A tryptophan on a helix is the landmark of this site on the target, a fungal-type protein kinase domain-containing protein from Sclerotinia. Polar residues and leucines share its helix, and the strands nearby carry several valines.

Target sequence, possibly a single domain: MSDFANLLQDLVRVSDNQEVRHETWGFTIYRTAYTGSQDDQRWDILIDAITSSVYNVIMTSPEGTSGSNNEEAQLLWSLFDLDLKVNSTLKDLDMDDLRKTHQEGGSQNGRGCFLLVDQEVLTDVDGKGDYWIKCVQADYKASDYVPRNSRVTQRYFGWLKVKIKKTFELWEKLVMFGELERIAPPTIGGVQVIWDGDSSM

Starting nanobody (VHH): QVQLVETGGGLVQPGGSLKLSCAASGSDVSILVMGWYRQAPGKQRELVATMAGDRPKISEDSVKGRFTISRDNAKNTVYLQMNSLKPEDTAVYYCNAITYEGGLRSYWGQGTQVTVSS

The two are predicted to dock like this:
């Protein structure tokens, strides 16, 4: 059972003089696709879907649905923020370009990760609601993951595909585990599998 | 204790505008978030907008682009500017504040009626 109060411990600080401050949480999202005729509409659909997914988990989950009096859910939702990076200068940048951009642009509450919307992601936005996005480890260095034995296939490439409906769980798991690699599903036959959260029933 | 007083509700024609105010008073406690909820007849109360510190956020999709939340310099009053009002916006609008008083606490105003009708 997720405890919103535990998640808030990193976001709400009480100083020695009893001054209370708080930080936002969420993800930076880079958009790199700008040339398709439907890209702007599909981008809006995707961002709305992410936002609605997070709202529903926080405000309509059993913890959130104890009514409007669940102060932890209300505060956690109010601090959620997507830092949307939409600029034509980002057109067609790859993940390594974005990692450099992200390091120069300062830290975000994405727990060492950012989200990427490229042409592949937007092409799958079809109005049916089953969307996915790319999650990228900001400090990934490929040299750390190249197997020393040439007969061993590399299994982690510093990013994964994530179902939009699992955006809150993604953040929660990054808080819990601290490393995107620990979340990434194993590659099967060289095919990247879309992470659809833990298989909890 | 925090007391919240809403003002600015009323009857307005479709397409019109209203500005709601919520003033917080009472003990000098840290207010973390102030926000606006609304409740239409027969429906559950829904979150419209929040102000966490100086960060505004519109949470109801049907009002994005039409409603704006702001605050005064003293951070004790929040405003909801409602433009291009539609009959669907008819509701009682409630102010909410979340404070820290050794734990989180929530306070609610009495509500102000907004009616959009020709």
């Amino acid at each position: 059972m997720s405890d919103f109060a535990n998640l808030l411990q990193d976001l709400v600080r009480v100083s020695d003089n009893q001054e209370v401050r708080h930080e936002t949480w969420g993800f930076t999202i880079y958009r790199t696709a700008y040339t398709g005729s439907q890209d702007d509409q599909r981008w809006d659909i995707l961002i709305d879907a992410i936002t609605s997914s997070v709202y529903n988990v926080i405000m309509t989950s059993p913890e959130g649905t104890s009514g409007s009096n669940n102060e932890e859910a209300q505060l956690l939702w109010s601090l959620f923020d997507l830092d949307l990076k939409v600029n034509s200068t980002l057109k067609d940048l790859d993940m390594d370009d974005l990692r450099k951009t992200h390091q120069e642009g300062g830290s975000q509450n994405g727990r060492g990760c950012f989200l990427l919307v490229d042409q592949e992601v937007l092409t799958d936005v079809d109005g049916k609601g089953d969307y996915w996005i790319k999650c990228v480890q900001a400090d990934y260095k490929a040299s750390d993951y190249v197997p020393r034995n040439s007969r061993v296939t590399q299994r982690y490439f510093g990013w994964l595909k994530v179902k939009i409906k699992k955006t809150f769980e993604l953040w929660e798991k990054l808080v819990m585990f601290g490393e995107l690699e620990r979340i990434a599903p194993p590659t099967i036959g060289g095919v990247q599998v879309i992470w659809d959260g833990d298989s909890s029933m | 204790q925090v007391q919240l007083v809403e003002t600015g509700g009323g009857l307005v024609q479709p397409g019109g505008s209203l500005k709601l105010s919520c003033a917080a008073s009472g003990s000098d406690v840290s207010i973390l978030v102030m926000g606006w909820y609304r409740q239409a007849p027969g429906k559950q109360r829904e979150l419209v907008a929040t102000m966490a510190g100086d960060r505004p956020k519109i949470s109801e999709d049907s009002v994005k682009g039409r409603f704006t939340i702001s605050r005064d310099n003293a951070k004790n009053t929040v405003y909801l500017q409602m433009n291009s009002l539609k009959p669907e916006d008819t509701a009682v609008y409630y102010c909410n504040a979340i404070t820290y008083e050794g734990g989180l606490r929530s306070y609610w105003g009495q509500g102000t009626q907004v009616t959009v009708s020709s």

Numbering is sequential along each chain and follows no antibody scheme; the tryptophan is target W77. All structures and effects here come from computation, and none from experiment. Each round makes one replacement in the baseline, the best design so far.

## Round 1: Y100L

Y100L, in CDR3, seems to hurt predicted binding badly. Binder Y100 rests against target V14 and V20, while the leucine variant cannot be placed with confidence. Leucine is hydrophobic too, so the valine patch may need the reach and broad face of a ring. The baseline keeps Y100.

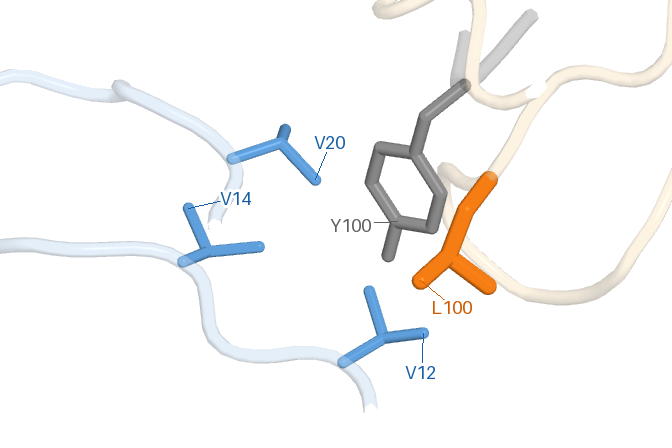
Y100L beside target V12, V14 and V20, with the old side chain gray, the new one orange and target residues blue. Only one of the repeated predictions is pictured each time, with dashes for its possible hydrogen bonds; some don't hold up in repeat predictions, and the text doesn't count them.

## Round 2: G53A

The G53A variant's affinity is estimated to be lower than the baseline's. Binder G53, in CDR2, only grazes target H22, and alanine finds no stable contact. Contacts appear elsewhere with target M59, Q74 and L75, but binder L32 loses its backbone hydrogen bond to H22. Even a methyl group may shift this loop, and glycine stays.

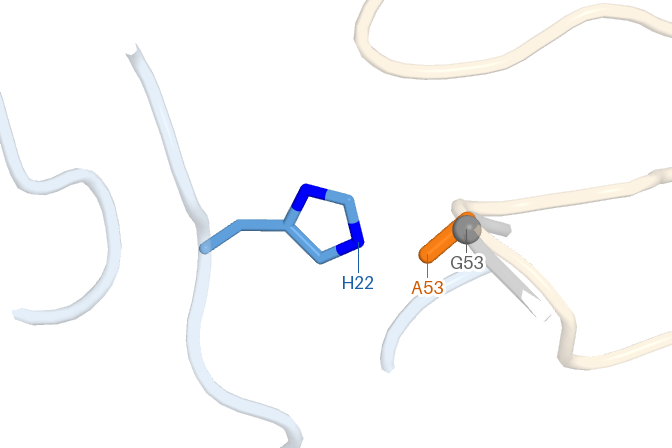
G53A near target H22.

## Round 3: S59I

The S59I replacement is predicted to reduce affinity. Binder S59, in CDR2, both touches target W77 and hydrogen-bonds to it. Isoleucine keeps only the nonpolar contact, while binder K57 stops packing against W77 and binder L32 against target H22. The branched side chain probably crowds the tryptophan, and it is dropped.

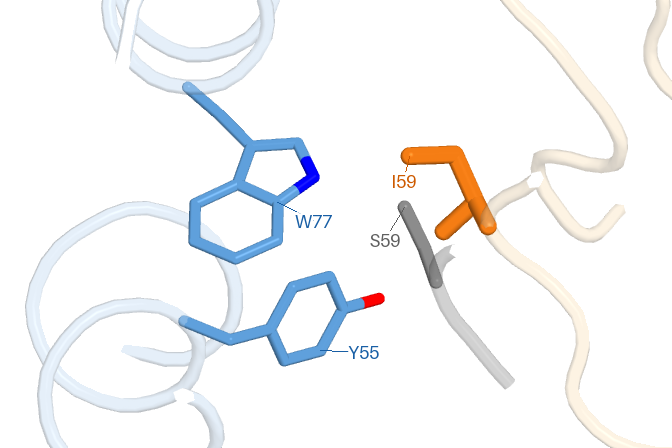
S59I with target Y55 and W77.

## Round 4: K57E

The computed effect of K57E on binding is strongly negative. Binder K57, in CDR2, lies against target W77 and hydrogen-bonds to the backbone of W77 and F80. The variant has no reliable placement. Lysine can donate hydrogen bonds to carbonyl oxygens near a helix end, whereas glutamate would likely be repelled. K57 stays.

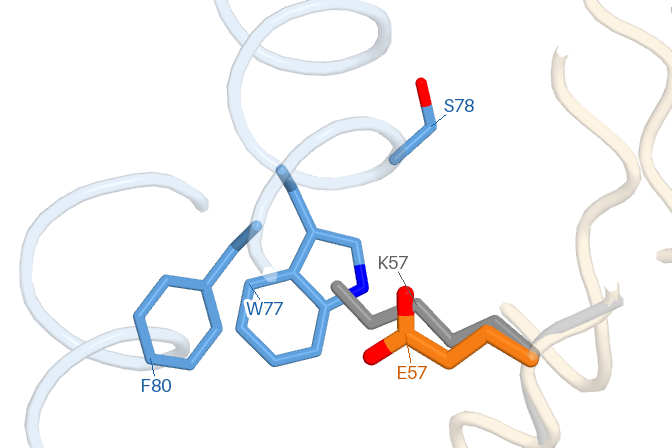
K57E laid onto the earlier design's pose, with target W77, S78 and F80.

## Round 5: V33A

V33A, in CDR1, seems to help binding in the prediction. Binder V33 sits against target S78; alanine merely brushes target L75. Binder L32 now reaches target V12, binder K57 meets S78, and binder S30 trades packing on target V20 for a hydrogen bond to the backbone of target Q18. Packing of binder L32 on target H22 and of binder I98 on L75 is lost. The smaller side chain may let its neighbours settle better. A33 enters the baseline.

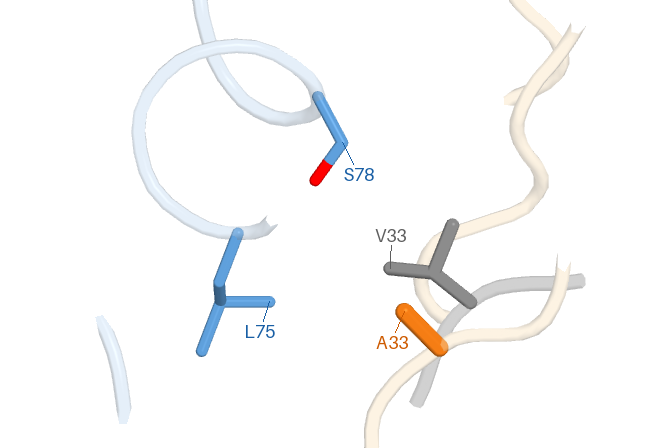
V33A with target L75 and S78.

## Round 6: S30D

Estimated affinity for the S30D variant falls below that of the baseline. Binder S30, in CDR1, hydrogen-bonds to target Q18, including its backbone; aspartate bonds to the backbone of target V20 instead. Some packing is gained elsewhere, but binder L32 leaves target V12 and binder S106 loses a hydrogen bond to target E71. The change of partner may pull the loop out of position. S30 is retained.

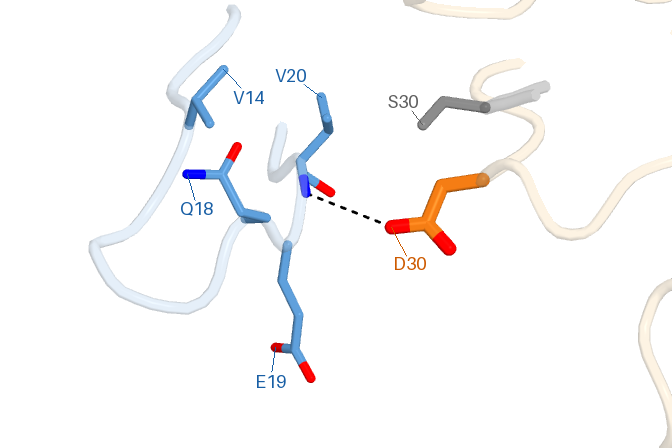
S30D among target V14, Q18, E19 and V20.

## Round 7: D28T

The D28T replacement reduces modelled affinity. Binder D28, in CDR1, hardly reaches target Q18, and threonine holds no lasting contact. Binder A52 gains contact with target S78, but the hydrogen bonds from binder S30 to the Q18 backbone and from the binder L32 backbone to target H22 disappear. Aspartate may act indirectly by shaping CDR1, and it stays.

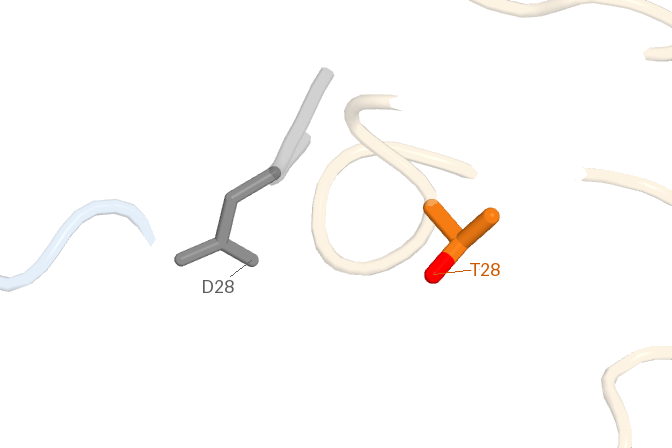
D28T with the old binder laid onto the new pose and no target residue close enough to draw.

## Round 8: L32A

The predicted effect of L32A on binding is negative. Binder L32, in CDR1, bridges target V12 and V20 on the strands and L75 on the helix. Alanine preserves the backbone hydrogen bond to target H22 but none of that packing, and binder S106 loses its bond to target E71. A methyl group is presumably too short to fill this hydrophobic gap. The baseline is unchanged.

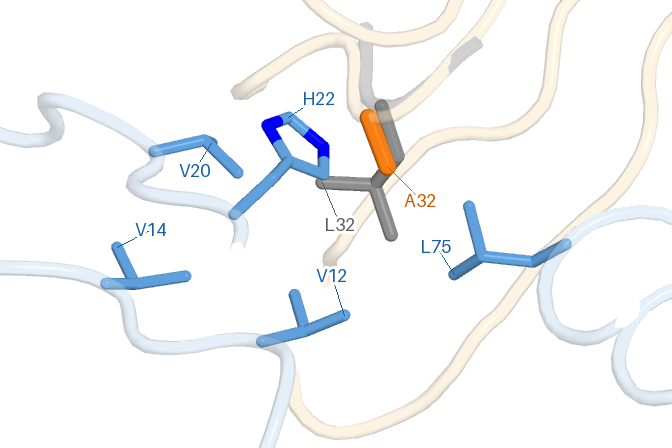
L32A among target V12, V14, V20, H22 and L75.

## Round 9: S59G

S59G appears to help computed binding. Glycine gives up serine's hydrogen bond to target W77 and only skims W77 and Y55. In exchange, binder T50 hydrogen-bonds to target Q74 and S78, and binder L47 meets Q74. CDR1 loosens: S30 loses its bond to the target Q18 backbone, and L32 its hold on target V12 and H22.

Taken with S59I, this suggests that room beside the tryptophan matters more than bonding to it, perhaps because the binder can then approach the helix more closely. G59 joins A33 in the baseline.

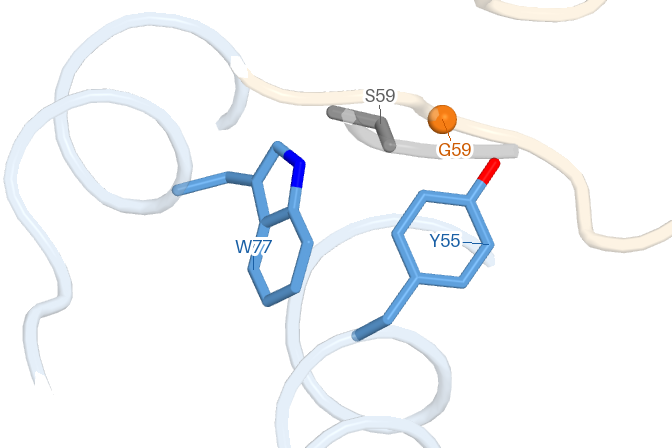
S59G with target Y55 and W77.

## Round 10: I98T

The I98T variant's affinity is estimated to be far below the baseline's. Binder I98, in CDR3, lies across target E71 and Q74, and with threonine no dependable pose emerges. Although both partners are polar, their side chains have hydrocarbon stretches, which a smaller residue bearing a hydroxyl may cover poorly. I98 stays.

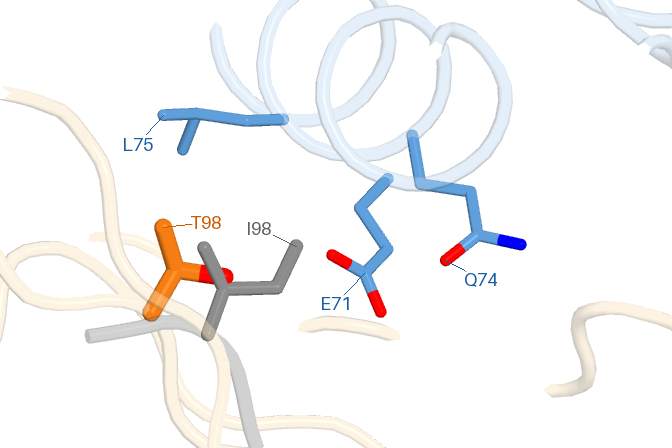
I98T with target E71, Q74 and L75.

## Round 11: I98V

The I98V replacement is predicted to be about neutral for affinity. Valine still meets target E71, though neither it nor binder L47 now packs against target Q74. Valine and threonine have nearly the same shape, so their contrast points to a need for nonpolar character here. With no clear gain, the baseline keeps isoleucine.

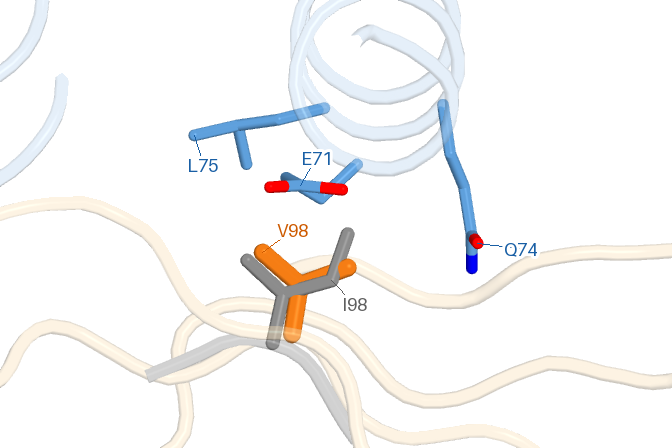
I98V with target E71, Q74 and L75.

## Round 12: I98A

The modelled effect of I98A on binding is strongly negative. Where isoleucine covers target E71 and Q74, alanine leaves the binder without a trustworthy placement. Being nonpolar is apparently not enough: the position seems to need about the bulk of valine or more. The replacement is dropped.

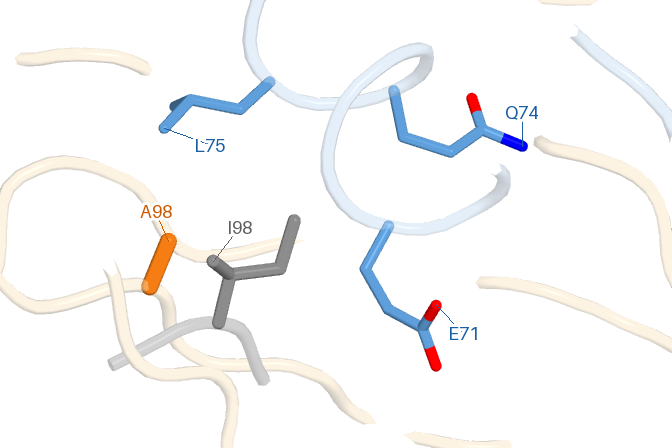
I98A with target E71, Q74 and L75.

## Round 13: L104K

L104K seems to do severe harm to predicted binding. Binder L104, in CDR3, nestles against target E71, E72 and L75, and the lysine variant has no convincing pose. The glutamates might look inviting to a positive charge, but leucine probably works by covering their carbon stretches and L75, where burying a charge would be costly. L104 remains.

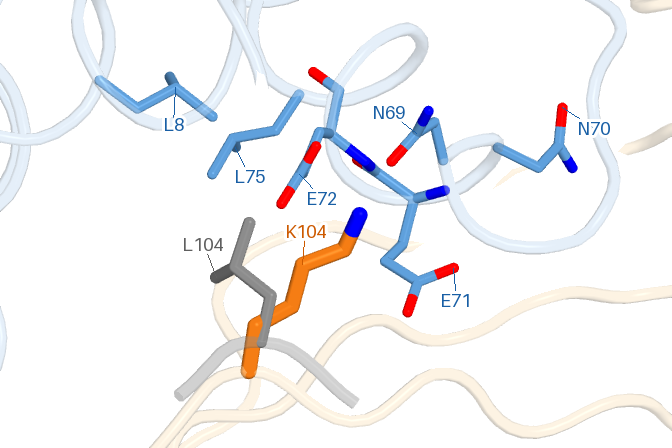
L104K laid onto the earlier design's pose, with target residues including L8, E71, E72 and L75.

## Round 14: R55G

Estimated affinity for the R55G variant is much lower than for the baseline. Binder R55, in CDR2, leans on target T24; in the starting design it also forms a salt bridge with target D81. The glycine variant cannot be positioned reliably. The T24 contact alone hardly explains so large a loss, and lost charge or added loop flexibility may contribute. R55 is kept.

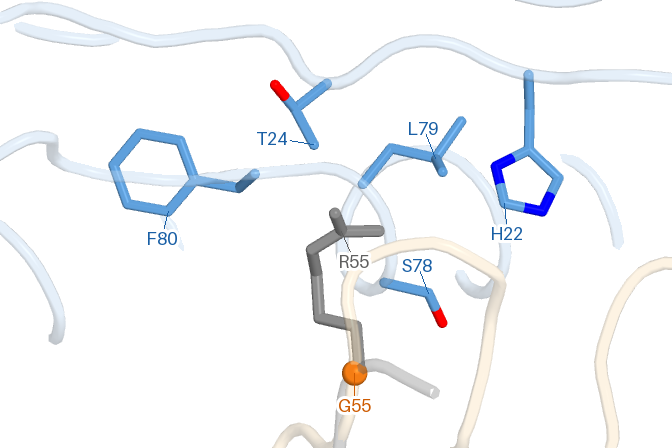
R55G laid onto the earlier design's pose, with target H22, T24, S78, L79 and F80.

## Round 15: G53E

The G53E replacement is expected to reduce affinity sharply. Glycine grazes target H22, and glutamate makes only glancing contact with target R21, H22 and L79. Binder T50 loses its hydrogen bond to target S78, and binder Y100 slips off target V14. As with G53A, an added side chain appears to disturb the interface while offering little itself. G53 stays.

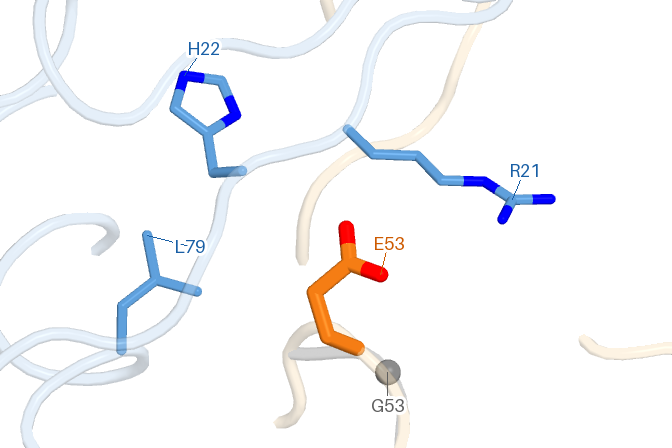
G53E with target R21, H22 and L79.

## Round 16: A33H

The computed effect of A33H on binding is strongly negative. Binder A33 lightly touches target L75, and histidine yields no credible pose. Alanine outperforms both valine and histidine here, which suggests that space against the helix is tight. The baseline keeps A33.

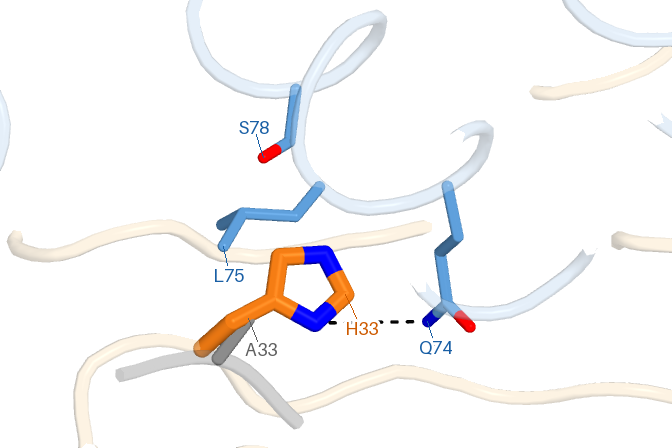
A33H with target Q74, L75 and S78.

## The resulting design

The best design overall carries V33A and S59G and is predicted to bind better than the starting nanobody. Confidence in its modelled interface is moderate.

Final sequence: QVQLVETGGGLVQPGGSLKLSCAASGSDVSILAMGWYRQAPGKQRELVATMAGDRPKIGEDSVKGRFTISRDNAKNTVYLQMNSLKPEDTAVYYCNAITYEGGLRSYWGQGTQVTVSS

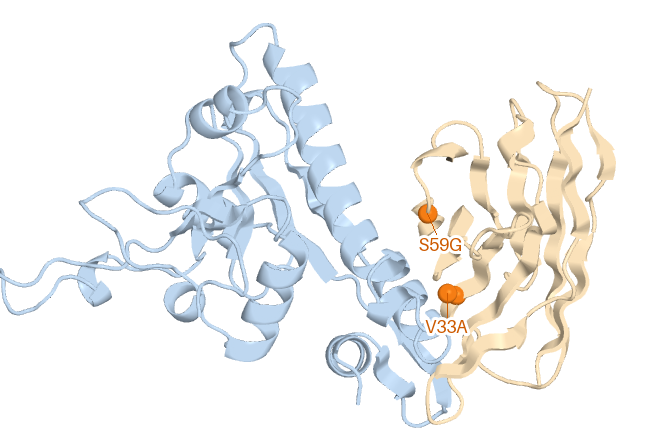
The whole final complex, with the target pale blue, the binder pale orange and the V33A and S59G replacements as orange spheres.

## What this target wants

The predictions favor nonpolar cover across the target's strands and helix. That means an aromatic ring at binder position 100 over target V14 and V20, and leucine at 32 between target V20 and L75. Along the helix, they favor leucine at 104 against target E71, E72 and L75, and isoleucine or valine at 98 beside E71.

In CDR2 they favor lysine at 57, which bonds to the target backbone at F80, and arginine at 55 by target T24. In CDR1, D28 and S30 fare better than the alternatives tried. Binder Y37, T50 and N96 all hydrogen-bond to target Q74 in the final model, though no round tests them directly.

Small residues are favored at binder positions 33, 53 and 59: alanine at the first and glycine at the other two. By these predictions, a design should avoid adding bulk at those sites, trimming 32 or 98 to alanine, removing the ring at 100 or the side chain at 55, reversing the charge at 57, and putting a polar or charged group at 98 or 104.